The target is a replicative helicase inhibitor G39P N-terminal domain-containing protein from Erysipelotrichaceae.

Target sequence: MTKEETRDVLRVIRASYPHSFNKMSVDDKKDLLAVWSDMFVNDDPMLVMTAVKSYIRSNPSQFAPSVGQIVDLMSKLSNPNTIDADTAWNIVYKALSNSGYQAKEEFAKLPPEVQAGVGSPDQLRTWALMDVSEVQTVVMSMFKKGYSTRIKEKREFDKLPDNAKNLISGLTDSKKLTNG

Starting nanobody, numbered sequentially along the chain: QVQLQESGGGLVQAGGSLTLSCAVSGLISSVKIMGWFRQAPGKEREFVAAILISFGNTYYTDSVKGRFTISRDNAKNTVFLQMNSLKPEDTAVYYCAAEVRPGRGDLPDPDEFDYWGQGTQVTVSS

Predicted complex (target, then binder):
């Protein structure tokens, strides 16, 4: 967003939360504009404004939204169907009923983020051949932990400015080429 | 070591039924998959049915789906093949087999099964 677009966003916030701004100095308001302008410099002003209006409409708080709260809402608006770890595990567990010999087909039916948590069709087959007690304890716990970590890392990555994302993606691709 | 012993084979008329049994003994806890295979004269051994020990998933070759049922009695360490609506083309030697290190194929492969019974003859007459 430009500084002008950032002023437009902050004007909407101020109109909705006048109490949050009535004790701010002129220097505090200038710093707020500078921070919001920098944090959203490469973001679509329509997506930012949509997230701000979503916060205002749905949040009963008297307090104005933080940058972090708006970034979180922007991430949710861009990815409305994020599957939590408990739901992801239930999907995997249901698939295990056919994964002894049809693991390739069952893996292909999984949502992409669930596929990433499982890793491969061979992993589904391996779990389908383990003791149910081990699957429902050890495998479930390890899956949920790894899945939650991956979803957290993706969410933190998606919150980064575009230049940081491009830099990190370049380093990751170079590492894949060198590590096989 | 796992030992497998089939029983229940014999002569039956087309449209009839048989139940094959496979008694499992030895190191039973190592078994991951139990299967039934059959071999007609002059043909390769072919997959019939399999059951995964842990989840109880069952798998069948297409020609026997809806007619054959694989099941297991955990208390007796016995695997069964219920064969209904038998046809002359079902005539074969039927083998019970056990797998302790599952392969990666989409269908059970006889080369992947570690332990085999001696076989029981099933003959279906017209």
């Amino acid at each position: 967003m430009t500084k002008e677009e950032t002023r437009d966003v902050l004007r909407v916030i101020r109109a909705s939360y006048p109490h949050s701004f009535n004790k701010m100095s002129v220097d505090d308001k200038k710093d707020l504009l500078a921070v919001w302008s920098d944090m959203f410099v490469n973001d679509d002003p329509m997506l930012v404004m949509t997230a701000v209006k979503s916060y205002i409409r749905s949040n009963p708080s008297q307090f104005a939204p933080s940058v972090g709260q708006i970034v979180d809402l922007m991430s949710k608006l861009s990815n409305p169907n994020t599957i939590d770890a408990d739901t992801a595990w239930n999907i995997v567990y249901k698939a295990l009923s056919n994964s002894g010999y049809q693991a390739k087909e069952e893996f292909a039916k999984l949502p992409p983020e669930v596929q990433a948590g499982v890793g491969s069709p061979d992993q589904l087959r391996t779990w389908a051949l383990m003791d149910v007690s081990e699957v429902q304890t050890v495998v479930m716990s390890m899956f949920k932990k790894g899945y939650s970590t991956r979803i957290k890392e993706k969410r933190e990555f998606d919150k980064l400015p575009d230049n940081a994302k491009n830099l990190i993606s370049g380093l990751t691709d170079s590492k894949k080429l060198t590590n096989g | 070591q796992v030992q497998l012993q089939e029983s229940g084979g014999g002569l039956v008329q087309a449209g009839g039924s048989l139940t094959l049994s496979c008694a499992v003994s030895g190191l039973i806890s190592s078994v991951k998959i139990m299967g039934w295979f059959r071999q007609a004269p002059g043909k390769e051994r072919e997959f019939v049915a399999a059951i995964l020990i842990s989840f109880g998933n069952t798998y069948y070759t297409d020609s026997v789906k809806g007619r054959f049922t694989i099941s297991r009695d955990n208390a007796k360490n016995t695997v069964f093949l219920q064969m209904n609506s038998l046809k002359p083309e079902d005539t074969a030697v039927y083998y019970c087999a056990a797998e302790v290190r599952p392969g990666r194929g989409d269908l059970p492969d006889p080369d992947e099964f570690d332990y085999w019974g001696q076989g029981t003859q099933v003959t279906v007459s017209s």

All structures and binding outcomes here are computational estimates, and none has been measured.

Q: How does I33->R + S54->V + P108->Y rate as a change to the starting nanobody's binding?

A: Harmful, the prediction says. In the starting binder, I33 rests against target Y101 and L129, S54 hydrogen-bonds to the backbone of target M130 and V132, and P108 lies against target Y101. Valine cannot make serine's side-chain bonds, but the variant has no reliable bound model, and no single mutation can be blamed. The starting nanobody remains the parent sequence, the best so far.

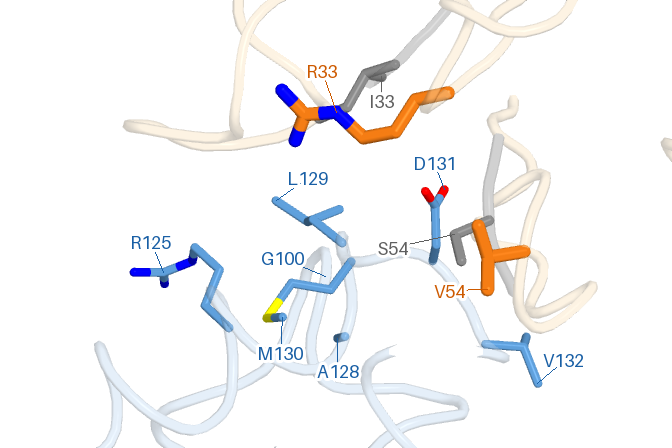
S54->V + I33->R near target L129, M130 and V132, with old side chains gray, new ones orange and target residues blue. Dashes in these pictures mark polar contacts in a single prediction; the text goes by what most predictions agree on, which may be fewer bonds.

Q: Which direction does affinity for the target move with L52->F?

A: Upward, as modelled. In CDR2, leucine contacts target G100, Y101, A128 and L129, and phenylalanine keeps all but A128. Binder Y59 gains target Q102, while I33 loses target Y101 and N57 loses its bond to the target L96 backbone. These mixed changes do not clearly explain the gain. F52 enters the parent sequence.

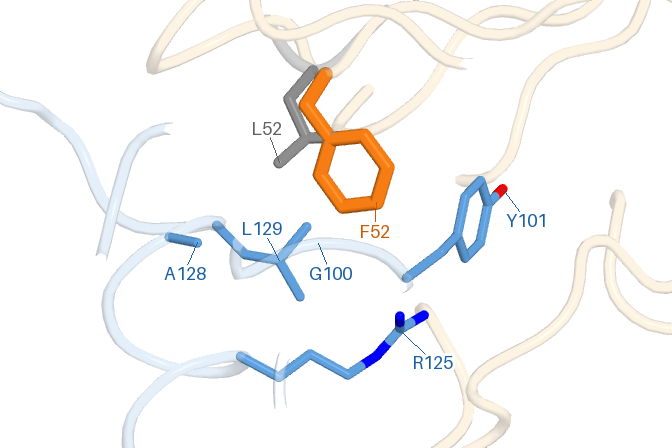
L52->F beside target G100, Y101, A128 and L129.

Q: Is F55->Y + P108->V a gain or a loss for binding?

A: A large predicted loss, so both are dropped. Binder F55 sits among target Y93, L96, A128, V132 and V135, a hydrophobic patch where burying a hydroxyl may be costly. Replacing P108 could also disturb CDR3 against target Y101. The variant cannot be placed with confidence, so both ideas are inferences.

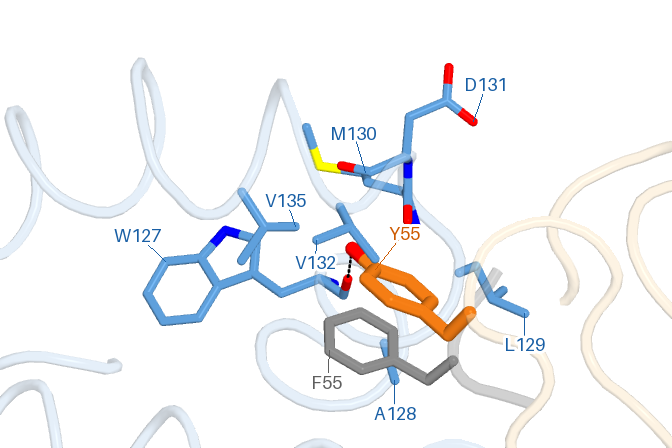
F55->Y near target A128, V132 and V135.

Q: How would you rate S54->N as a modification to binding?

A: Most likely harmful, by the computed estimate. Asparagine is polar too, but may be too large to reach the backbone of target M130 and V132 the way serine does. No dependable complex emerges to confirm this. The parent sequence keeps S54.

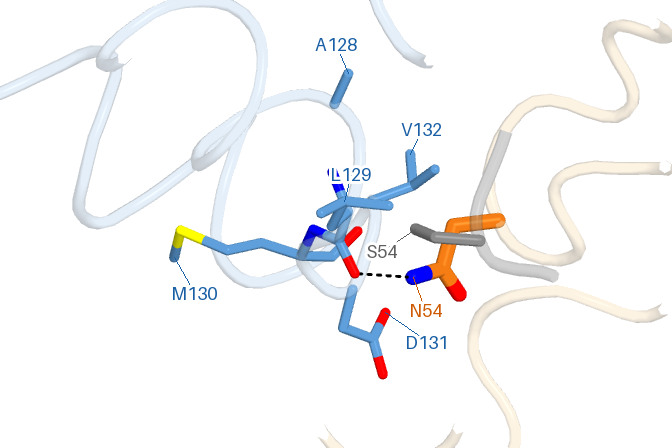
S54->N beside target M130, D131 and V132.

Q: Which way does affinity go with N57->K?

A: Predicted affinity rises, and K57 is carried forward. This CDR2 position keeps its contact with target S97 and adds a hydrogen bond to target N98, perhaps through lysine's longer reach. Binder F55 also picks up S97. The gain comes although I33 loses target L129 and Y59 loses its bonds to the backbone of target N98 and G100.

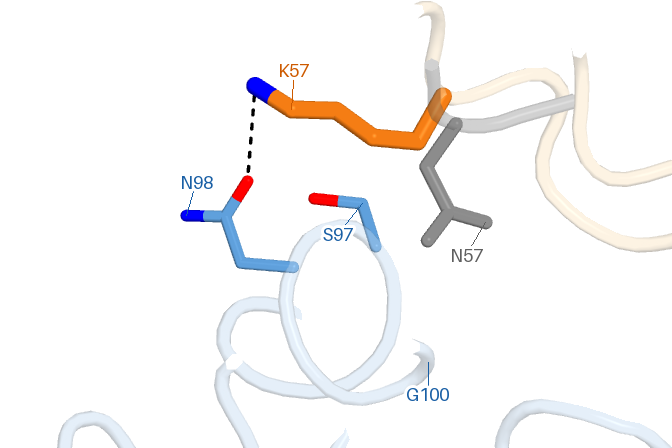
N57->K with target S97, N98 and G100.

Q: In your view, does binding gain or lose with K32->F?

A: It is predicted to lose heavily, so K32 stays. This CDR1 lysine only grazes target L129, whereas phenylalanine presses against it. However, the salt bridge between binder R104 and target D122 disappears, suggesting that the new local contact comes at a cost elsewhere.

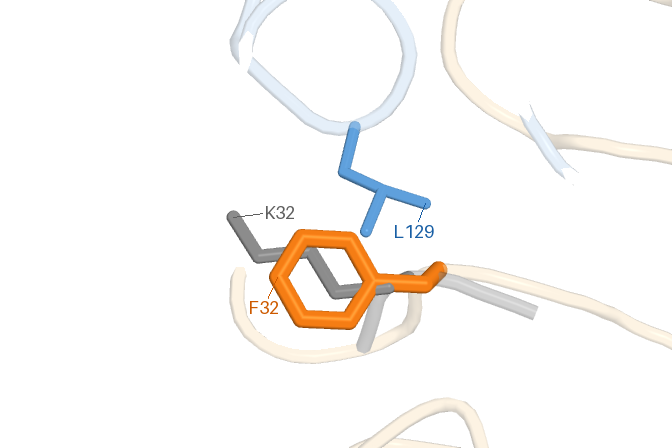
K32->F next to target L129.

Q: How does D106->E + L107->A rate for binding?

A: Beneficial, according to the model. In CDR3, D106 only brushes target Y101 and Q102, while E106, one methylene longer, forms a salt bridge with target K104. Position 107 makes marginal contact with target Y101 either way. The bridge is a plausible cause, though neither mutation is tested alone. Both join the parent sequence.

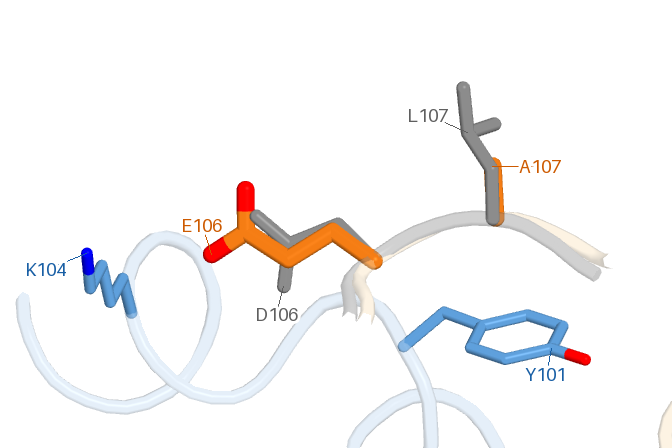
D106->E + L107->A with target Y101 and K104.

Q: Where does affinity move with F52->Y + F55->Y?

A: Sharply downward in the prediction. Binder F52 lies against target G100, Y101 and L129, and F55 against the patch around target L96 and V132. Each mutation adds a hydroxyl that may lack a partner there, though no trustworthy structure results. Y55 has now appeared in two large losses, always alongside another mutation. The parent sequence stands.

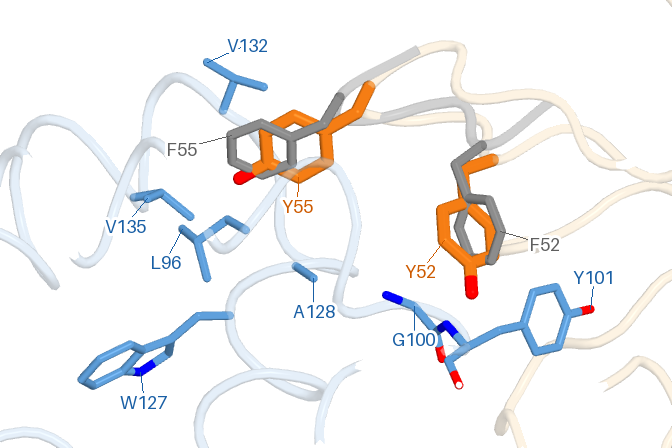
F52->Y + F55->Y among target L96, Y101, A128 and V132.

Q: Would you call E112->D a gain or a loss for binding?

A: Seemingly neither; the prediction is a wash. Neither acid makes lasting contact with the target from this CDR3 position, which may be why shortening it matters little. The parent sequence keeps E112.

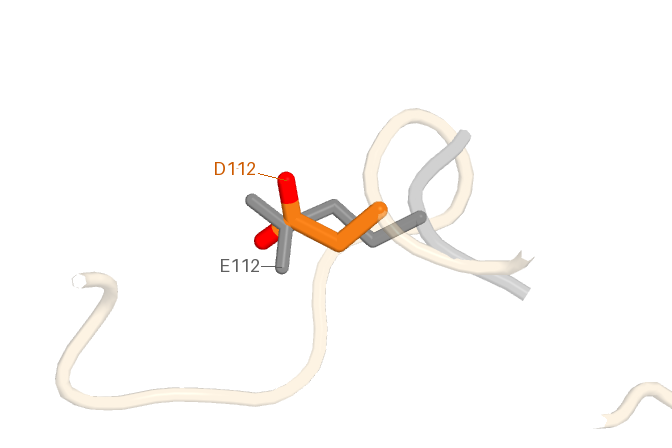
E112->D, with no target residue close enough to draw.

Q: What rating does E106->L + P108->V earn for binding?

A: Very harmful, as computed, and neither is kept. Leucine trades the salt bridge to target K104 for contact with target Y101, while valine loses proline's steady contact with that tyrosine. Binder K57 also loses target S97. Binder K32 gains packing and a hydrogen bond to the backbone at target L129, apparently too little to compensate.

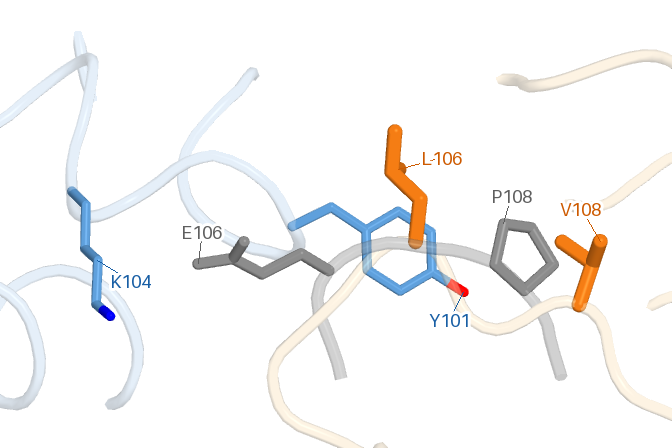
E106->L + P108->V near target Y101 and K104.

Q: In which direction does F52->A + K57->N + E106->D shift affinity?

A: Downward, in the model. Alanine retains only faint contact with target Y101 and L129, and aspartate gives up the bridge to target K104. N57 loses lysine's bond to target N98 but bonds to target Q102 and the backbone of G100 and Y101. Those extra bonds seemingly cannot offset the losses, and the parent sequence is unchanged.

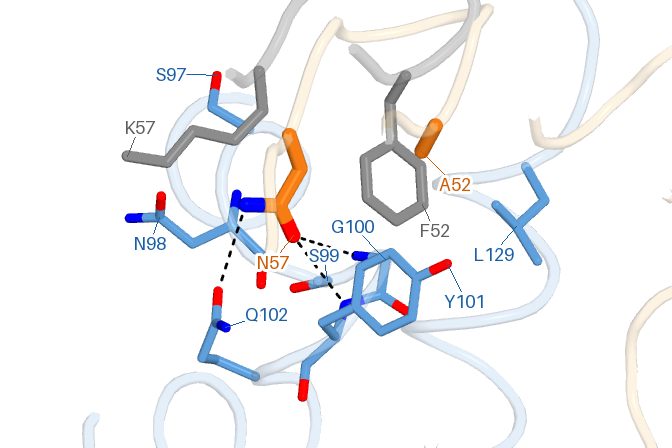
K57->N + F52->A with target N98, G100, Y101, Q102 and L129.

Q: Does F52->V + R101->T + E112->D amount to a gain or a loss for binding?

A: A predicted gain, and all three enter the parent sequence. Valine only skims target G100, A128 and L129, but binder K32 and I33 now settle against L129. S54 switches its bonding from the backbone of target M130 and V132 to that of A128, and F55 loses target V135. Binder positions 101 and 112 have no stable target contact before or after. A smaller residue at 52 may let the loops reseat, but the credit cannot be divided.

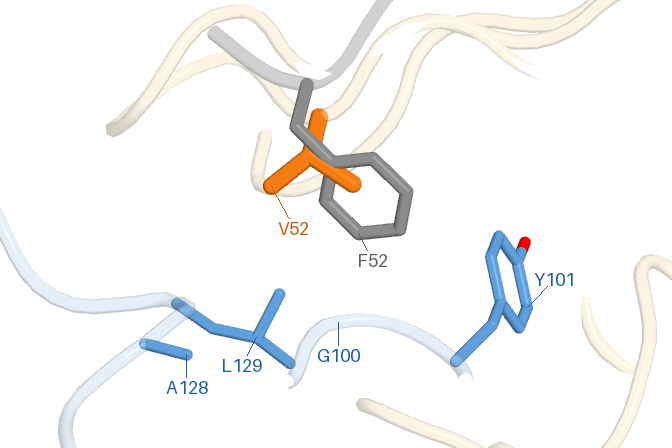
F52->V beside target G100, Y101, A128 and L129.

Q: How should S54->T be rated for binding?

A: Harmful, by prediction, so serine stays. Threonine preserves the hydrogen bond to the target A128 backbone and adds contact with target L129 and M130. The contacts alone do not explain the loss; the extra methyl may crowd a tight site.

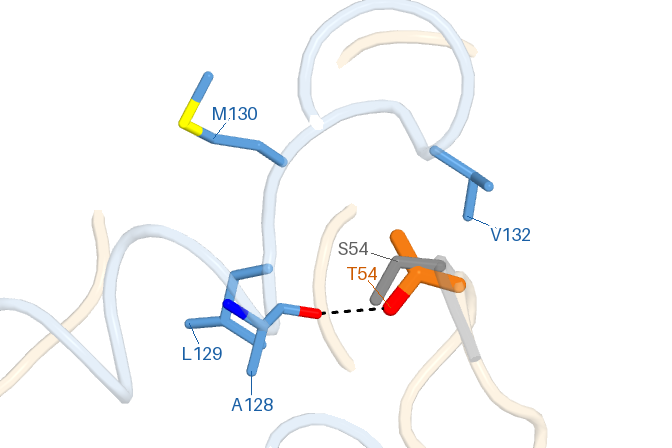
S54->T with target A128, L129 and M130.

Q: Which way does S54->R + Y59->F + R104->Y send affinity?

A: Far downward, as modelled, and none is retained. In the parent sequence, S54 bonds to target A128, Y59 leans on target Y101, and R104 lightly touches target R125. The variant has no convincing bound arrangement. Arginine's bulk at 54 is a reasonable suspect, though the other mutations may contribute.

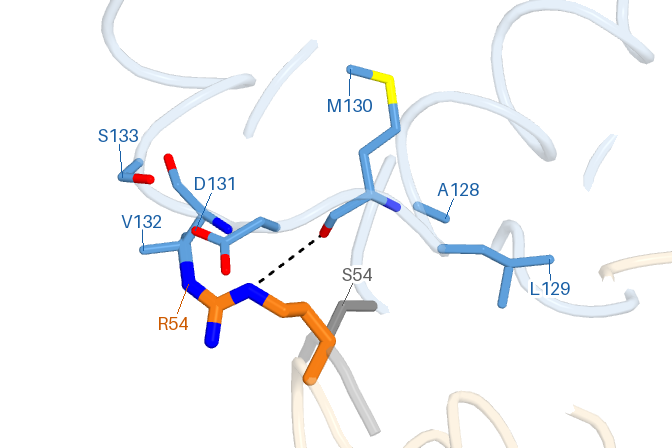
S54->R near target A128, M130 and V132.

Q: Is the S54->L + F55->I variant a gain or a loss for binding?

A: A large computed loss, leaving the parent sequence as it is. Leucine removes the hydroxyl that bonds to target A128. Isoleucine replaces the flat ring that meets target Y93, L96, S97, A128 and V132. Hydrophobicity alone may not satisfy these sites, but the new contacts cannot be reliably modelled.

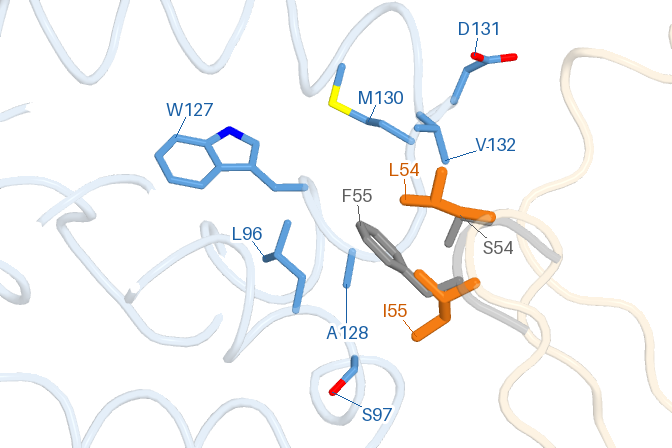
S54->L + F55->I among target L96, S97, A128 and V132.

Q: How do you rate P102->L + E106->M + A107->M for binding?

A: Strongly harmful in the prediction, so all three are discarded. Binder L102 keeps proline's contact with target L129 and adds target T126, while M107, like alanine, scarcely reaches target Y101. M106 lies against target K104 but cannot form a salt bridge. Losing that charge pair, or proline's restraint on CDR3, may outweigh the added packing.

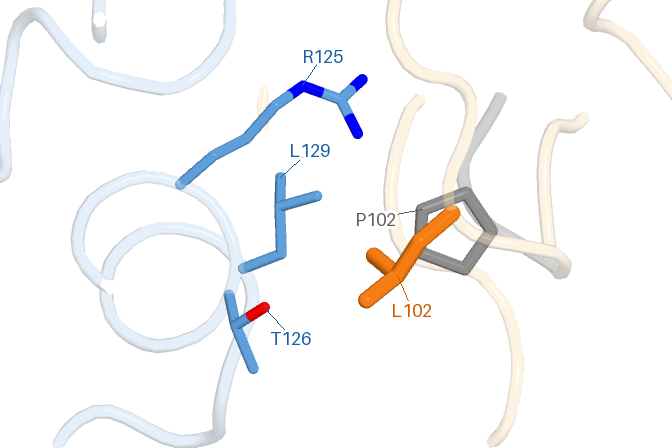
P102->L beside target R125, T126 and L129.

The best design overall carries L52->V + N57->K + R101->T + D106->E + L107->A + E112->D. It is predicted to bind far better than the start, with moderate confidence in its modelled interface.

Final sequence: QVQLQESGGGLVQAGGSLTLSCAVSGLISSVKIMGWFRQAPGKEREFVAAIVISFGKTYYTDSVKGRFTISRDNAKNTVFLQMNSLKPEDTAVYYCAAEVTPGRGEAPDPDDFDYWGQGTQVTVSS

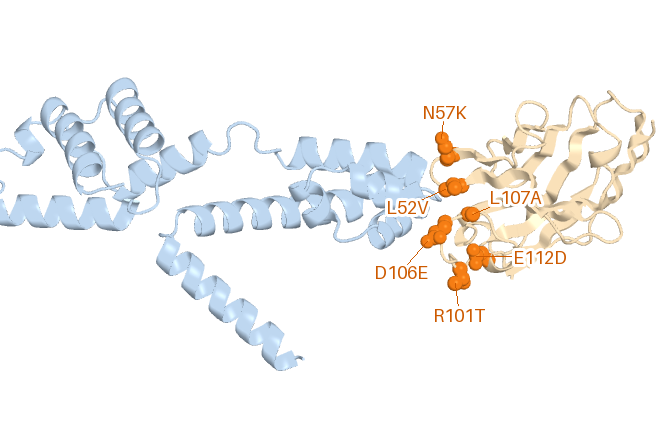
The whole final complex, with the target pale blue, the binder pale orange and side chains that differ from the start as orange spheres.

The predictions favor a binder that covers the target's hydrophobic surface and adds a few well-placed polar contacts. In CDR2, that means phenylalanine at 55 against target Y93, L96, A128 and V132, a small serine at 54 bonding to the target backbone, and lysine at 57 reaching target N98. Position 52 suits a nonpolar residue, with phenylalanine and valine each appearing in an improved design. Binder I33, Y59 and P108 cover target Y101, while K32, I33 and P102 meet target L129. In CDR3, glutamate at 106 pairs with target K104, and E99 and the G103 backbone hold target R125.

The predictions disfavor enlarging S54, even to threonine, and placing phenylalanine at 32. On the less direct evidence of combined mutations, they also disfavor replacing F55, P102 or P108, or giving up the E106 salt bridge for extra hydrophobic contact.